# Side-chain choices in a minibinder against Treponema UPF0178 protein H9I35_03155

The surface covered by the binder lay where the two ends of the target, UPF0178 protein H9I35_03155 from Treponema, came together. It comprised the N-terminal loop, the end of a nearby helix with its following loop, and the C-terminal helix and tail. The binder, an 88-residue helical miniprotein, met this patch with helices 1 and 3.

Target sequence: MKPVHVWVDADSCPRAVRDYIIKKAADLSLAVSFVANRTVPVDEKLLIDKKLSFESVICENTPGAADDYITSRAEKGDMIVTRDIPLAAKLAERDLCVLNDRGMSYTKESAKKKLADRNFNMQLAEAGLTGNKKNVYGKKEFALFAACFDKEIIKLIRDRSLSLL

Starting binder sequence: SRRAVRRLKRRTLRAFIRIYLAQLAFSAEGASAALEREINRLLRILARLGRELRRYGSPLARRTRTHARQGRQHLRKMRAAVAAQLAQ

Predicted complex (target, then binder):
């Protein structure tokens, strides 16, 4: 049996999110892949050995390389963590478990809506019609992520436990 | 009460984490007496949780009780495989 796998689009993820995922992976025996176009910092103390299945994948610095890597390797029963709305929509369409860094777990419907909202907001920005963009990430946002991650990872573990043998 | 059912659901989910860890250990290291003891302990835990959940009629309680039954069915299959390997 393979462990539950967490794919992290690490170029887009806050350090706090990455560190939390590694800590939970050690506690719950998850496999983790950080996928990015550069080396991302991790807390080396968390990597000191709990026999954690951790991988840091550095992709080519070309548009979509990390997205393609994740898309081609993620399987049903895996989790993906990303801020990239087009990637989230693609993977949610495949019924994969997809989270953002703010406590959203995508459904097919919510991913389509989020993608449409993003495209509309980009059109407003191109026309000069956007107001303030405040992209705050602090304790509140992290707490929402952690709660969502814990809820969804336990569901994936339950489903893995019920599907074996 | 709803709080009681949520507590029983949480205990059932924690049992599933232990089933998952037991399955990984069996896959990686094979059978052992410690693994057999853990499986038997988990069977007792899920049997008790299933009985306690029977006292409630909510959809959450019924669904959780179904999961507890499914977990026990899976644990019995794993116990049989472990026992067979230990007998070799």
């Amino acid at each position: 049996m393979k462990p539950v796998h967490v794919w992290v689009d690490a170029d887009s993820c806050p350090r706090a999110v990455r560190d939390y995922i590694i800590k939970k992976a050690a506690d719950l025996s998850l496999a983790v892949s950080f996928v990015a176009n550069r080396t991302v910092p991790v807390d080396e103390k968390l990597l000191i050995d709990k026999k954690l299945s951790f991988e840091s994948v550095i992709c080519e610095n070309t548009p979509g390389a990390a997205d393609d890597y994740i898309t081609s390797r993620a399987e049903k029963g895996d989790m993906i963590v990303t801020r990239d709305i087009p990637l989230a929509a693609k993977l949610a369409e495949r019924d994969l478990c997809v989270l953002n860094d703010r406590g959203m777990s995508y459904t097919k419907e919510s991913a389509k809506k989020k993608l449409a909202d993003r495209n509309f907001n980009m059109q407003l920005a191109e026309a000069g019609l956007t107001g303030n963009k405040k992209n705050v990430y602090g304790k509140k946002e992290f707490a929402l992520f952690a709660a969502c991650f814990d809820k969804e990872i336990i569901k994936l573990i339950r489903d893995r436990s019920l599907s074996l043998l | 009460s709803r709080r009681a059912v949520r507590r029983l659901k949480r205990r059932t989910l924690r049992a599933f984490i232990r089933i998952y860890l037991a399955q990984l250990a069996f896959s990686a290291e094979g059978a052992s007496a410690a693994l057999e003891r853990e499986i038997n302990r988990l069977l007792r835990i899920l049997a008790r949780l299933g009985r306690e959940l029977r006292r409630y009629g909510s959809p959450l309680a019924r669904r959780t009780r179904t999961h507890a039954r499914q977990g026990r069915q899976h644990l019995r299959k794993m116990r049989a495989a472990v026992a067979a390997q230990l007998a070799q």

All structures and outcomes described here were predicted by computation, and none was measured in an experiment. Each design was made from, and compared with, the best one so far, called the incumbent.

## Design 1: F16L and Y20F

With F16L and Y20F together, predicted affinity fell sharply. In the starting binder's helix 1, Phe16 had rested against target Arg158 and Leu162, while Tyr20 had hydrogen-bonded to the backbone of target Val4 and Ser29. The variant could not be placed reliably on the target. Losing the ring at 16, the hydroxyl at 20, or both may have been responsible.

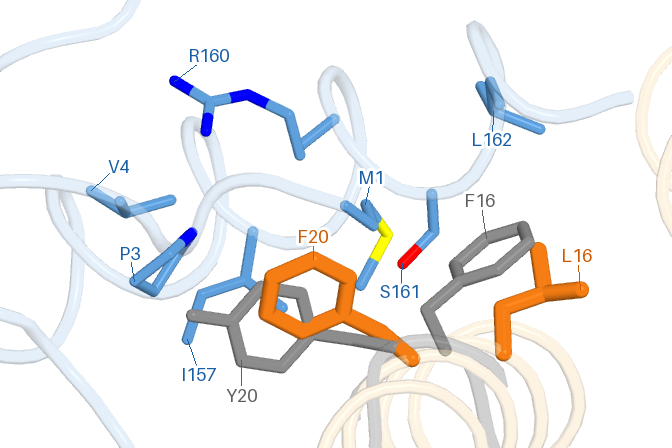
Y20F and F16L are shown near target Val4, Ile157 and Leu162, with old side chains gray, new ones orange and target residues blue. The close-ups each come from a single predicted structure, whose polar contacts are dashed; the text counts only contacts that most of the models share.

## Design 2: H67Q and H74Q

H67Q and H74Q, both in helix 3, left predicted affinity about the same. Binder His67 had touched target Arg158 and Leu162, whereas glutamine found no lasting partner. At binder position 74, glutamine kept contact with target Leu165 but not Leu164. Polar side chains of similar size seemed acceptable in this background, and the starting design remained the incumbent.

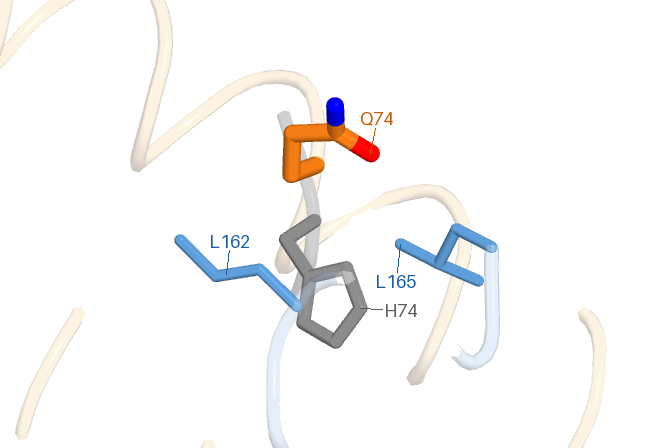
H74Q appears beside target Leu162 and Leu165, with the old binder overlaid on the new pose.

## Design 3: L24M

L24M lowered predicted affinity. Like the leucine in helix 1, methionine lay against target Met1 and Pro3, and it also reached Ser29. However, binder Ser27 lost its hydrogen bond to the target Met1 backbone, and binder Ile17 lost contact with target Leu28. The longer, more flexible side chain may have gained its reach at its neighbours' expense.

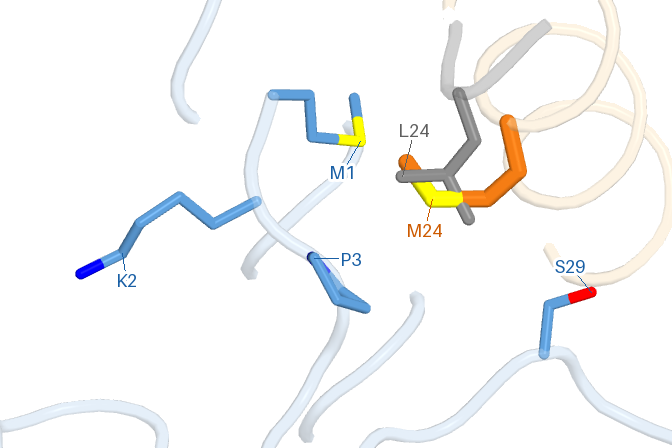
L24M is shown with target Met1, Lys2, Pro3 and Ser29.

## Design 4: H67W and Q70W

Introducing H67W and Q70W into helix 3 brought a large fall in predicted affinity. Binder His67 had sat against target Arg158 and Leu162, and binder Gln70 had only grazed that leucine. No dependable binding arrangement emerged for the variant. The bulky indole rings may have crowded the target's C-terminal helix, though their effects could not be separated here.

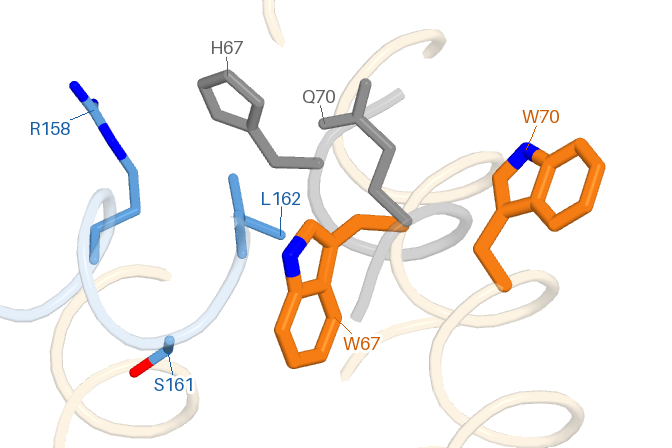
H67W and Q70W are overlaid on the earlier pose, near target Arg158, Ser161 and Leu162.

## Design 5: L21Q

After L21Q, predicted affinity rose sharply. The leucine in helix 1 had merely brushed target Leu28 and Ser29. Glutamine hydrogen-bonded to the backbone of target Asp27 and to Ser29, and binder His74 gained a bond to the target Ser161 backbone. Helix ends often expose unpaired backbone groups, which probably made an amide more useful here than a hydrocarbon. This design became the incumbent.

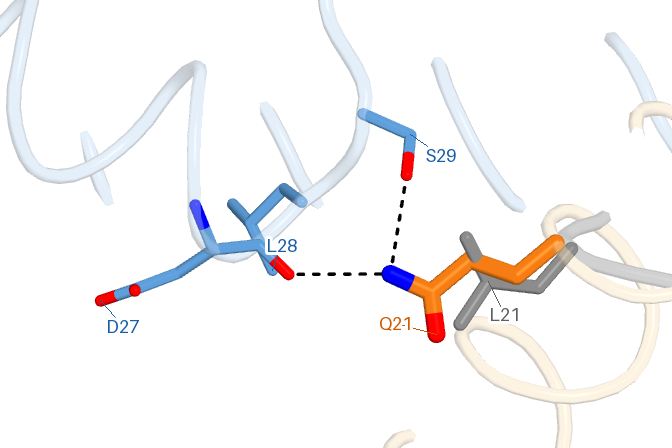
L21Q is shown beside target Asp27, Leu28 and Ser29.

## Design 6: E36L

E36L made no appreciable difference to predicted affinity. Neither glutamate nor leucine at this helix 2 position engaged the target steadily, which probably explained why removing the charge mattered little. Binder Gln70 lost contact with target Leu162 at no evident cost. The mutation was not kept.

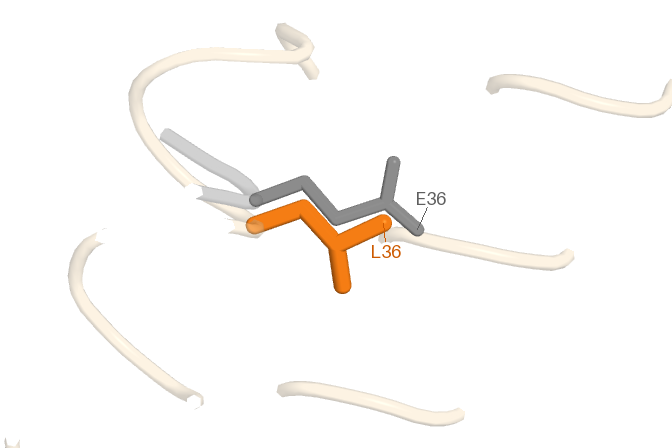
E36L is shown with no target residue near enough to draw.

## Design 7: R63E

Predicted affinity held steady with R63E. This helix 3 mutation reversed a charge, but neither side chain had a persistent target contact in this comparison, so there was apparently little to gain or lose. The incumbent retained Arg63.

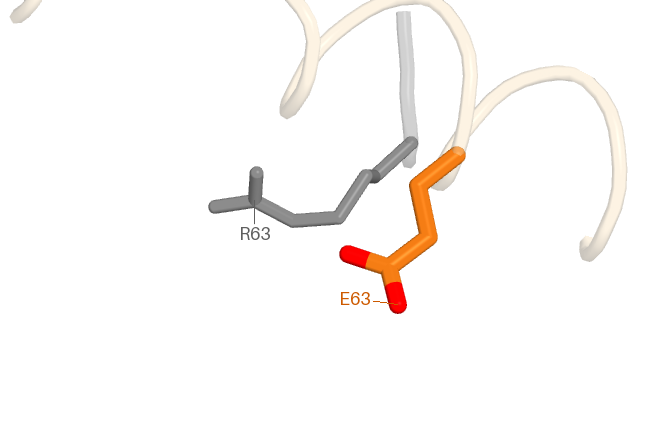
R63E appears without target residues, none being close enough to draw.

## Design 8: A33P and Q70L

Combining A33P and Q70L raised predicted affinity. Binder position 33, in helix 2, had no steady target contact before or after. In helix 3, Gln70 had touched target Leu162 and Leu165, and its replacement touched only Leu162, a plausible nonpolar match. Binder Gln23 gained packing and hydrogen bonds with target Ser161 while leaving Leu164, and binder Phe16 lost its packing with target Ser161 and Leu162. Neither mutation could be credited alone, and both joined L21Q in the new incumbent.

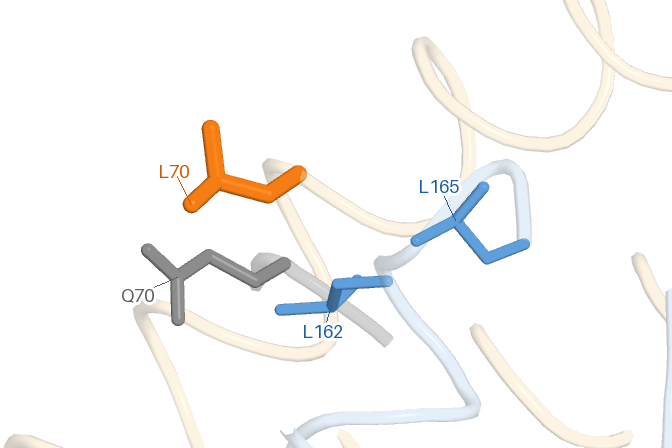
Q70L is shown with target Leu162 and Leu165.

## Design 9: H74V

H74V sent predicted affinity steeply down. In the incumbent, His74 lay along the target's tail and hydrogen-bonded to the backbone of Ser161, Leu162 and Ser163. Valine held no lasting contact, and the binder shifted, with its Leu13 leaving target Ile154 and its Phe16 leaving target Arg158. Since glutamine had been tolerated in an earlier background, valine may have lacked the necessary reach or polarity.

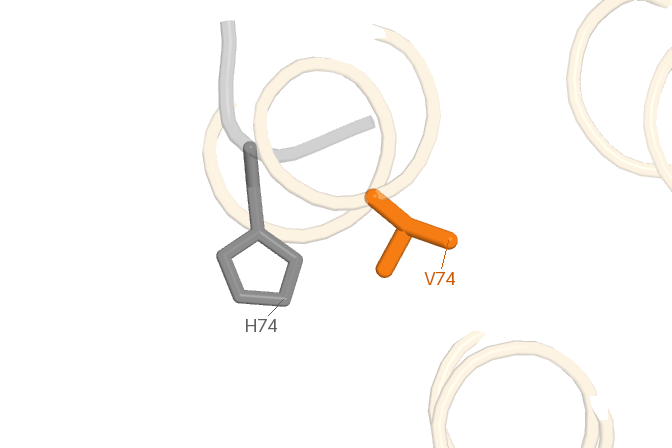
H74V is shown with the old binder overlaid on the new pose and no target residue close enough to draw.

## Design 10: Y20L

A large fall in predicted affinity followed Y20L. Binder Tyr20 had nestled among target Met1, Val4, Ser29, Ile157 and Arg160, bridging both ends of the target chain. Leucine offered neither a broad ring nor a hydroxyl for the backbone of target Val4 and Ser29. Those losses were the likely cause, although the variant's placement was too uncertain to interpret.

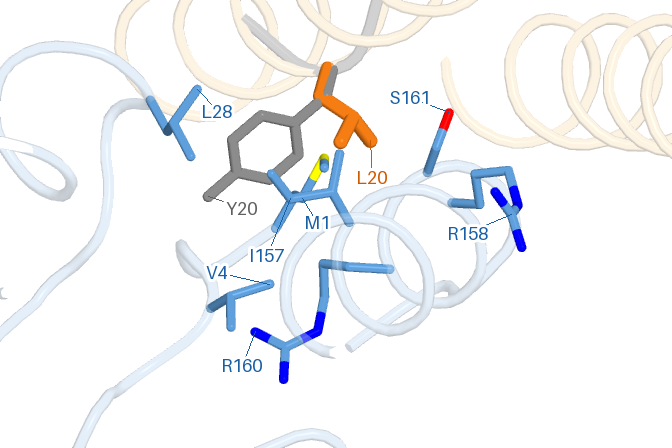
Y20L is overlaid on the earlier pose, among target Met1, Val4, Ile157 and Arg160.

## Design 11: H67W

On its own, H67W lowered predicted affinity greatly. Tryptophan preserved the histidine's contacts with target Arg158 and Leu162 but lost its hydrogen bond to Ser161, and binder Tyr20 lost contact with target Arg160. Because glutamine had been tolerated here without steady contacts, excess bulk seemed a likelier explanation than the missing bond alone.

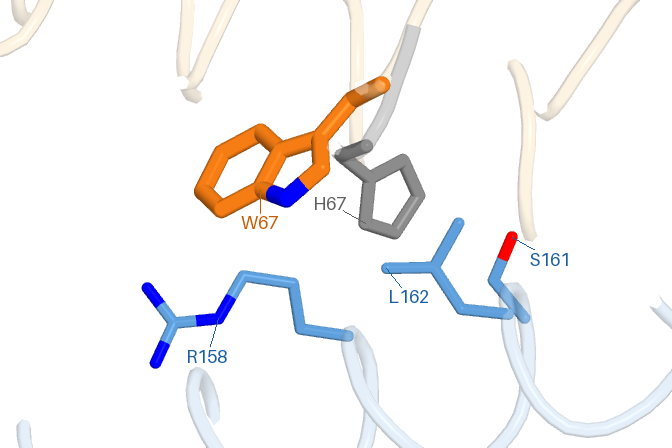
H67W is shown against target Arg158, Ser161 and Leu162.

## Design 12: L24V

Predicted affinity fell with L24V. Binder Leu24 had spanned target Met1 and Pro3, whereas the shorter valine reached only Pro3. Valine also tends to suit helices less well. Taken with the methionine result, this suggested that the target's N-terminal loop favored leucine's particular length and shape.

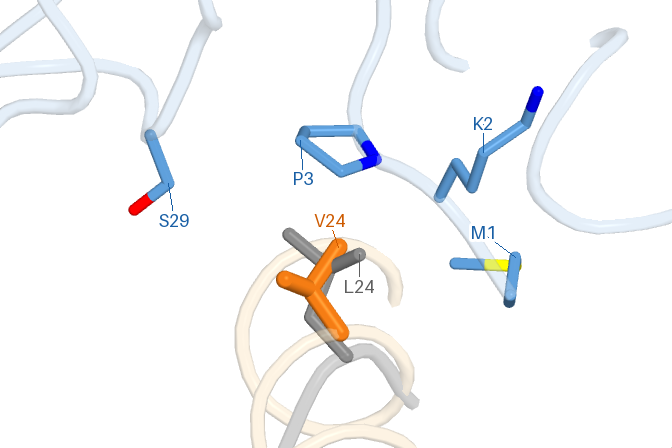
L24V appears beside target Met1, Lys2, Pro3 and Ser29.

## Design 13: Q21H

Q21H led to a fall in predicted affinity. Histidine kept the hydrogen bond to target Ser29 but lost the one to the Asp27 backbone. Polarity alone therefore seemed insufficient: glutamine's flexible amide could probably satisfy these partners together in a way the rigid ring could not.

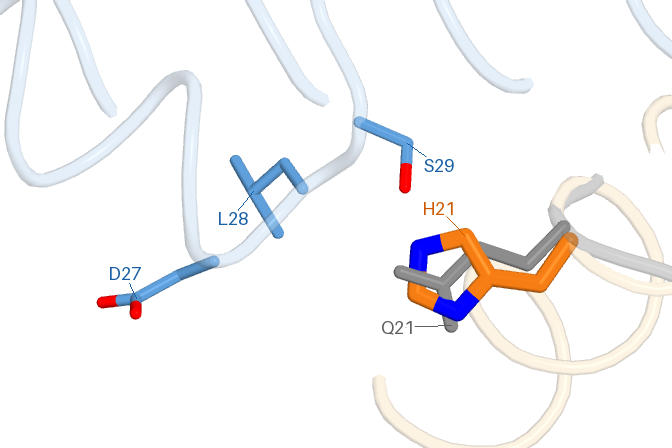
Q21H is shown with target Asp27, Leu28 and Ser29.

## Design 14: Q23Y and L70V

When Q23Y was paired with L70V, predicted affinity fell. Binder Gln23, in helix 1, had hydrogen-bonded to the side chain and backbone of target Ser161. Tyrosine gave up those bonds and lay against target Met1 and Leu164, while binder Ser27 lost its hold on Met1. Binder Val70 still touched target Leu162. The contacts pointed toward position 23, but a cost from valine could not be excluded.

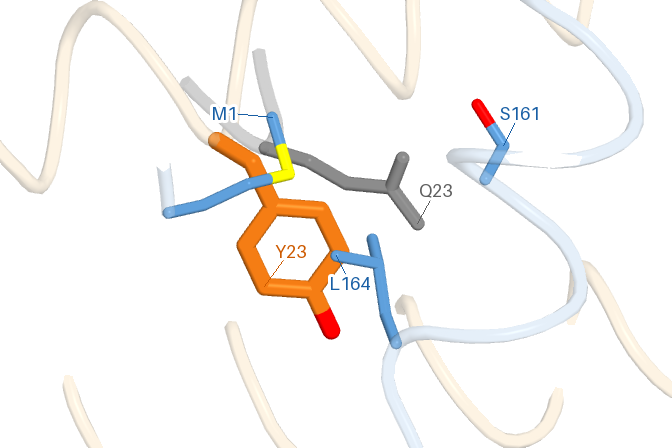
Q23Y is shown near target Met1, Ser161 and Leu164.

## Design 15: Y20F and H67D

Y20F with H67D produced a steep fall in predicted affinity. Binder Phe20 stayed against target Met1, Ile157 and Arg160 but, lacking a hydroxyl, lost the backbone bonds to Val4 and Ser29. At binder position 67, aspartate traded the hydrogen bond to target Ser161 for a salt bridge with Arg158. Either mutation could have contributed, and the new charge pair did not offset the losses.

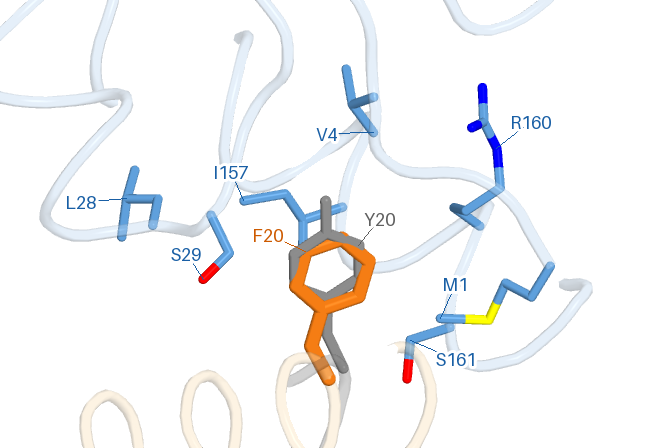
Y20F appears among target Met1, Val4, Ser29, Ile157 and Arg160.

## Design 16: Y20S and L24I

Under Y20S and L24I, predicted affinity fell a long way. Binder Ser20 only skimmed target Met1 and Ile157, while binder Ile24 retained leucine's contacts with target Met1 and Pro3. Serine's hydroxyl was presumably too close to the binder helix to stand in for tyrosine's, although isoleucine's share of the result was not isolated.

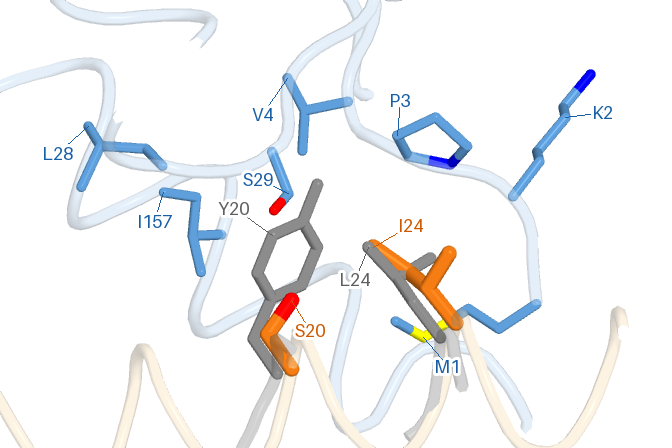
Y20S and L24I are shown with target Met1, Pro3, Val4, Ser29 and Ile157.

## Design 17: Y20M and Q23Y

The pairing of Y20M and Q23Y cut predicted affinity severely. It replaced the binder side chains that had hydrogen-bonded to target Val4, Ser29 and Ser161. The modelled complex was too uncertain to assign new contacts, but disturbing these neighbouring anchors together could plausibly have unseated helix 1.

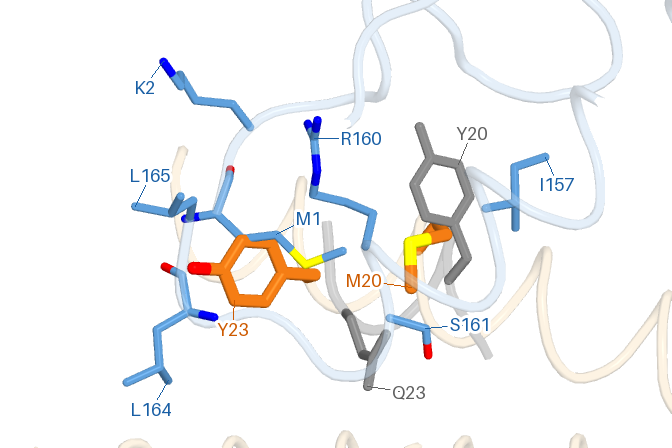
Y20M and Q23Y are overlaid on the earlier pose, near target Met1, Ile157, Ser161 and Leu164.

## Design 18: L13E

With L13E, predicted affinity was essentially unchanged. Glutamate in helix 1 touched target Ile154 just as leucine had, perhaps using its methylene groups while its charge stayed in solvent. The incumbent kept Leu13.

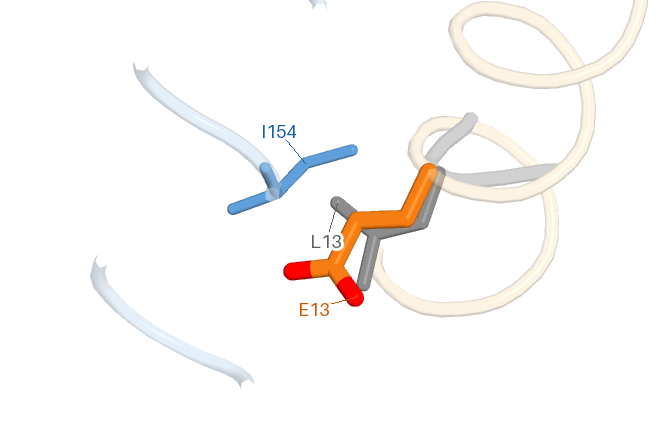
L13E is shown beside target Ile154.

## The final design: L21Q, A33P and Q70L

Design 8 was the best overall, with a confidently modelled interface and a predicted affinity far above that of the start.

Final binder sequence: SRRAVRRLKRRTLRAFIRIYQAQLAFSAEGASPALEREINRLLRILARLGRELRRYGSPLARRTRTHARLGRQHLRKMRAAVAAQLAQ

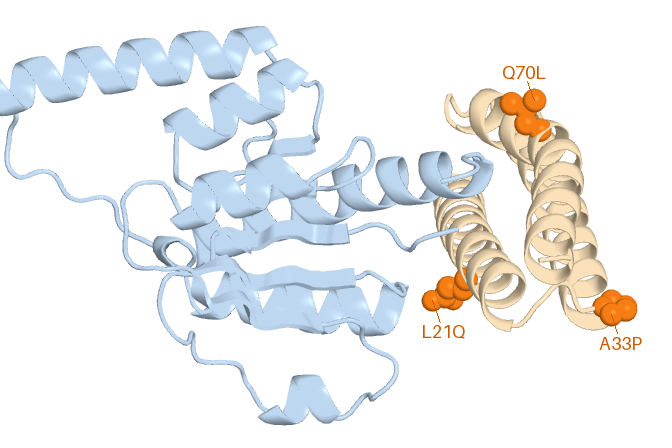
The whole final complex is shown with the target pale blue, the binder pale orange and the side chains changed by L21Q, A33P and Q70L as orange spheres.

## What this target wanted from a binder

The predictions favored hydrogen bonds to exposed target backbone, surrounded by snug packing. On binder helix 1, this meant tyrosine at 20 for target Val4 and Ser29, glutamine at 21 for target Asp27 and Ser29, and leucine at 24 for target Met1 and Pro3. Binder Phe16, Ile17, Gln23 and Ser27 completed that face, though none was varied alone.

On helix 3, the favored design placed histidine at 67 beside target Arg158 and Ser161, leucine at 70 against target Leu162, and histidine at 74 along the tail. Medium-sized polar side chains appeared to suit 67 and 74, while the gain with binder Leu70 was seen only alongside Pro33. Binder positions 13, 36 and 63 tolerated the charge changes tried.

The predictions argued against tryptophan at 67, valine at 74, leucine or histidine at 21, and methionine or valine at 24. Above all, they favored keeping binder Tyr20, since predicted affinity fell sharply in every design that replaced it.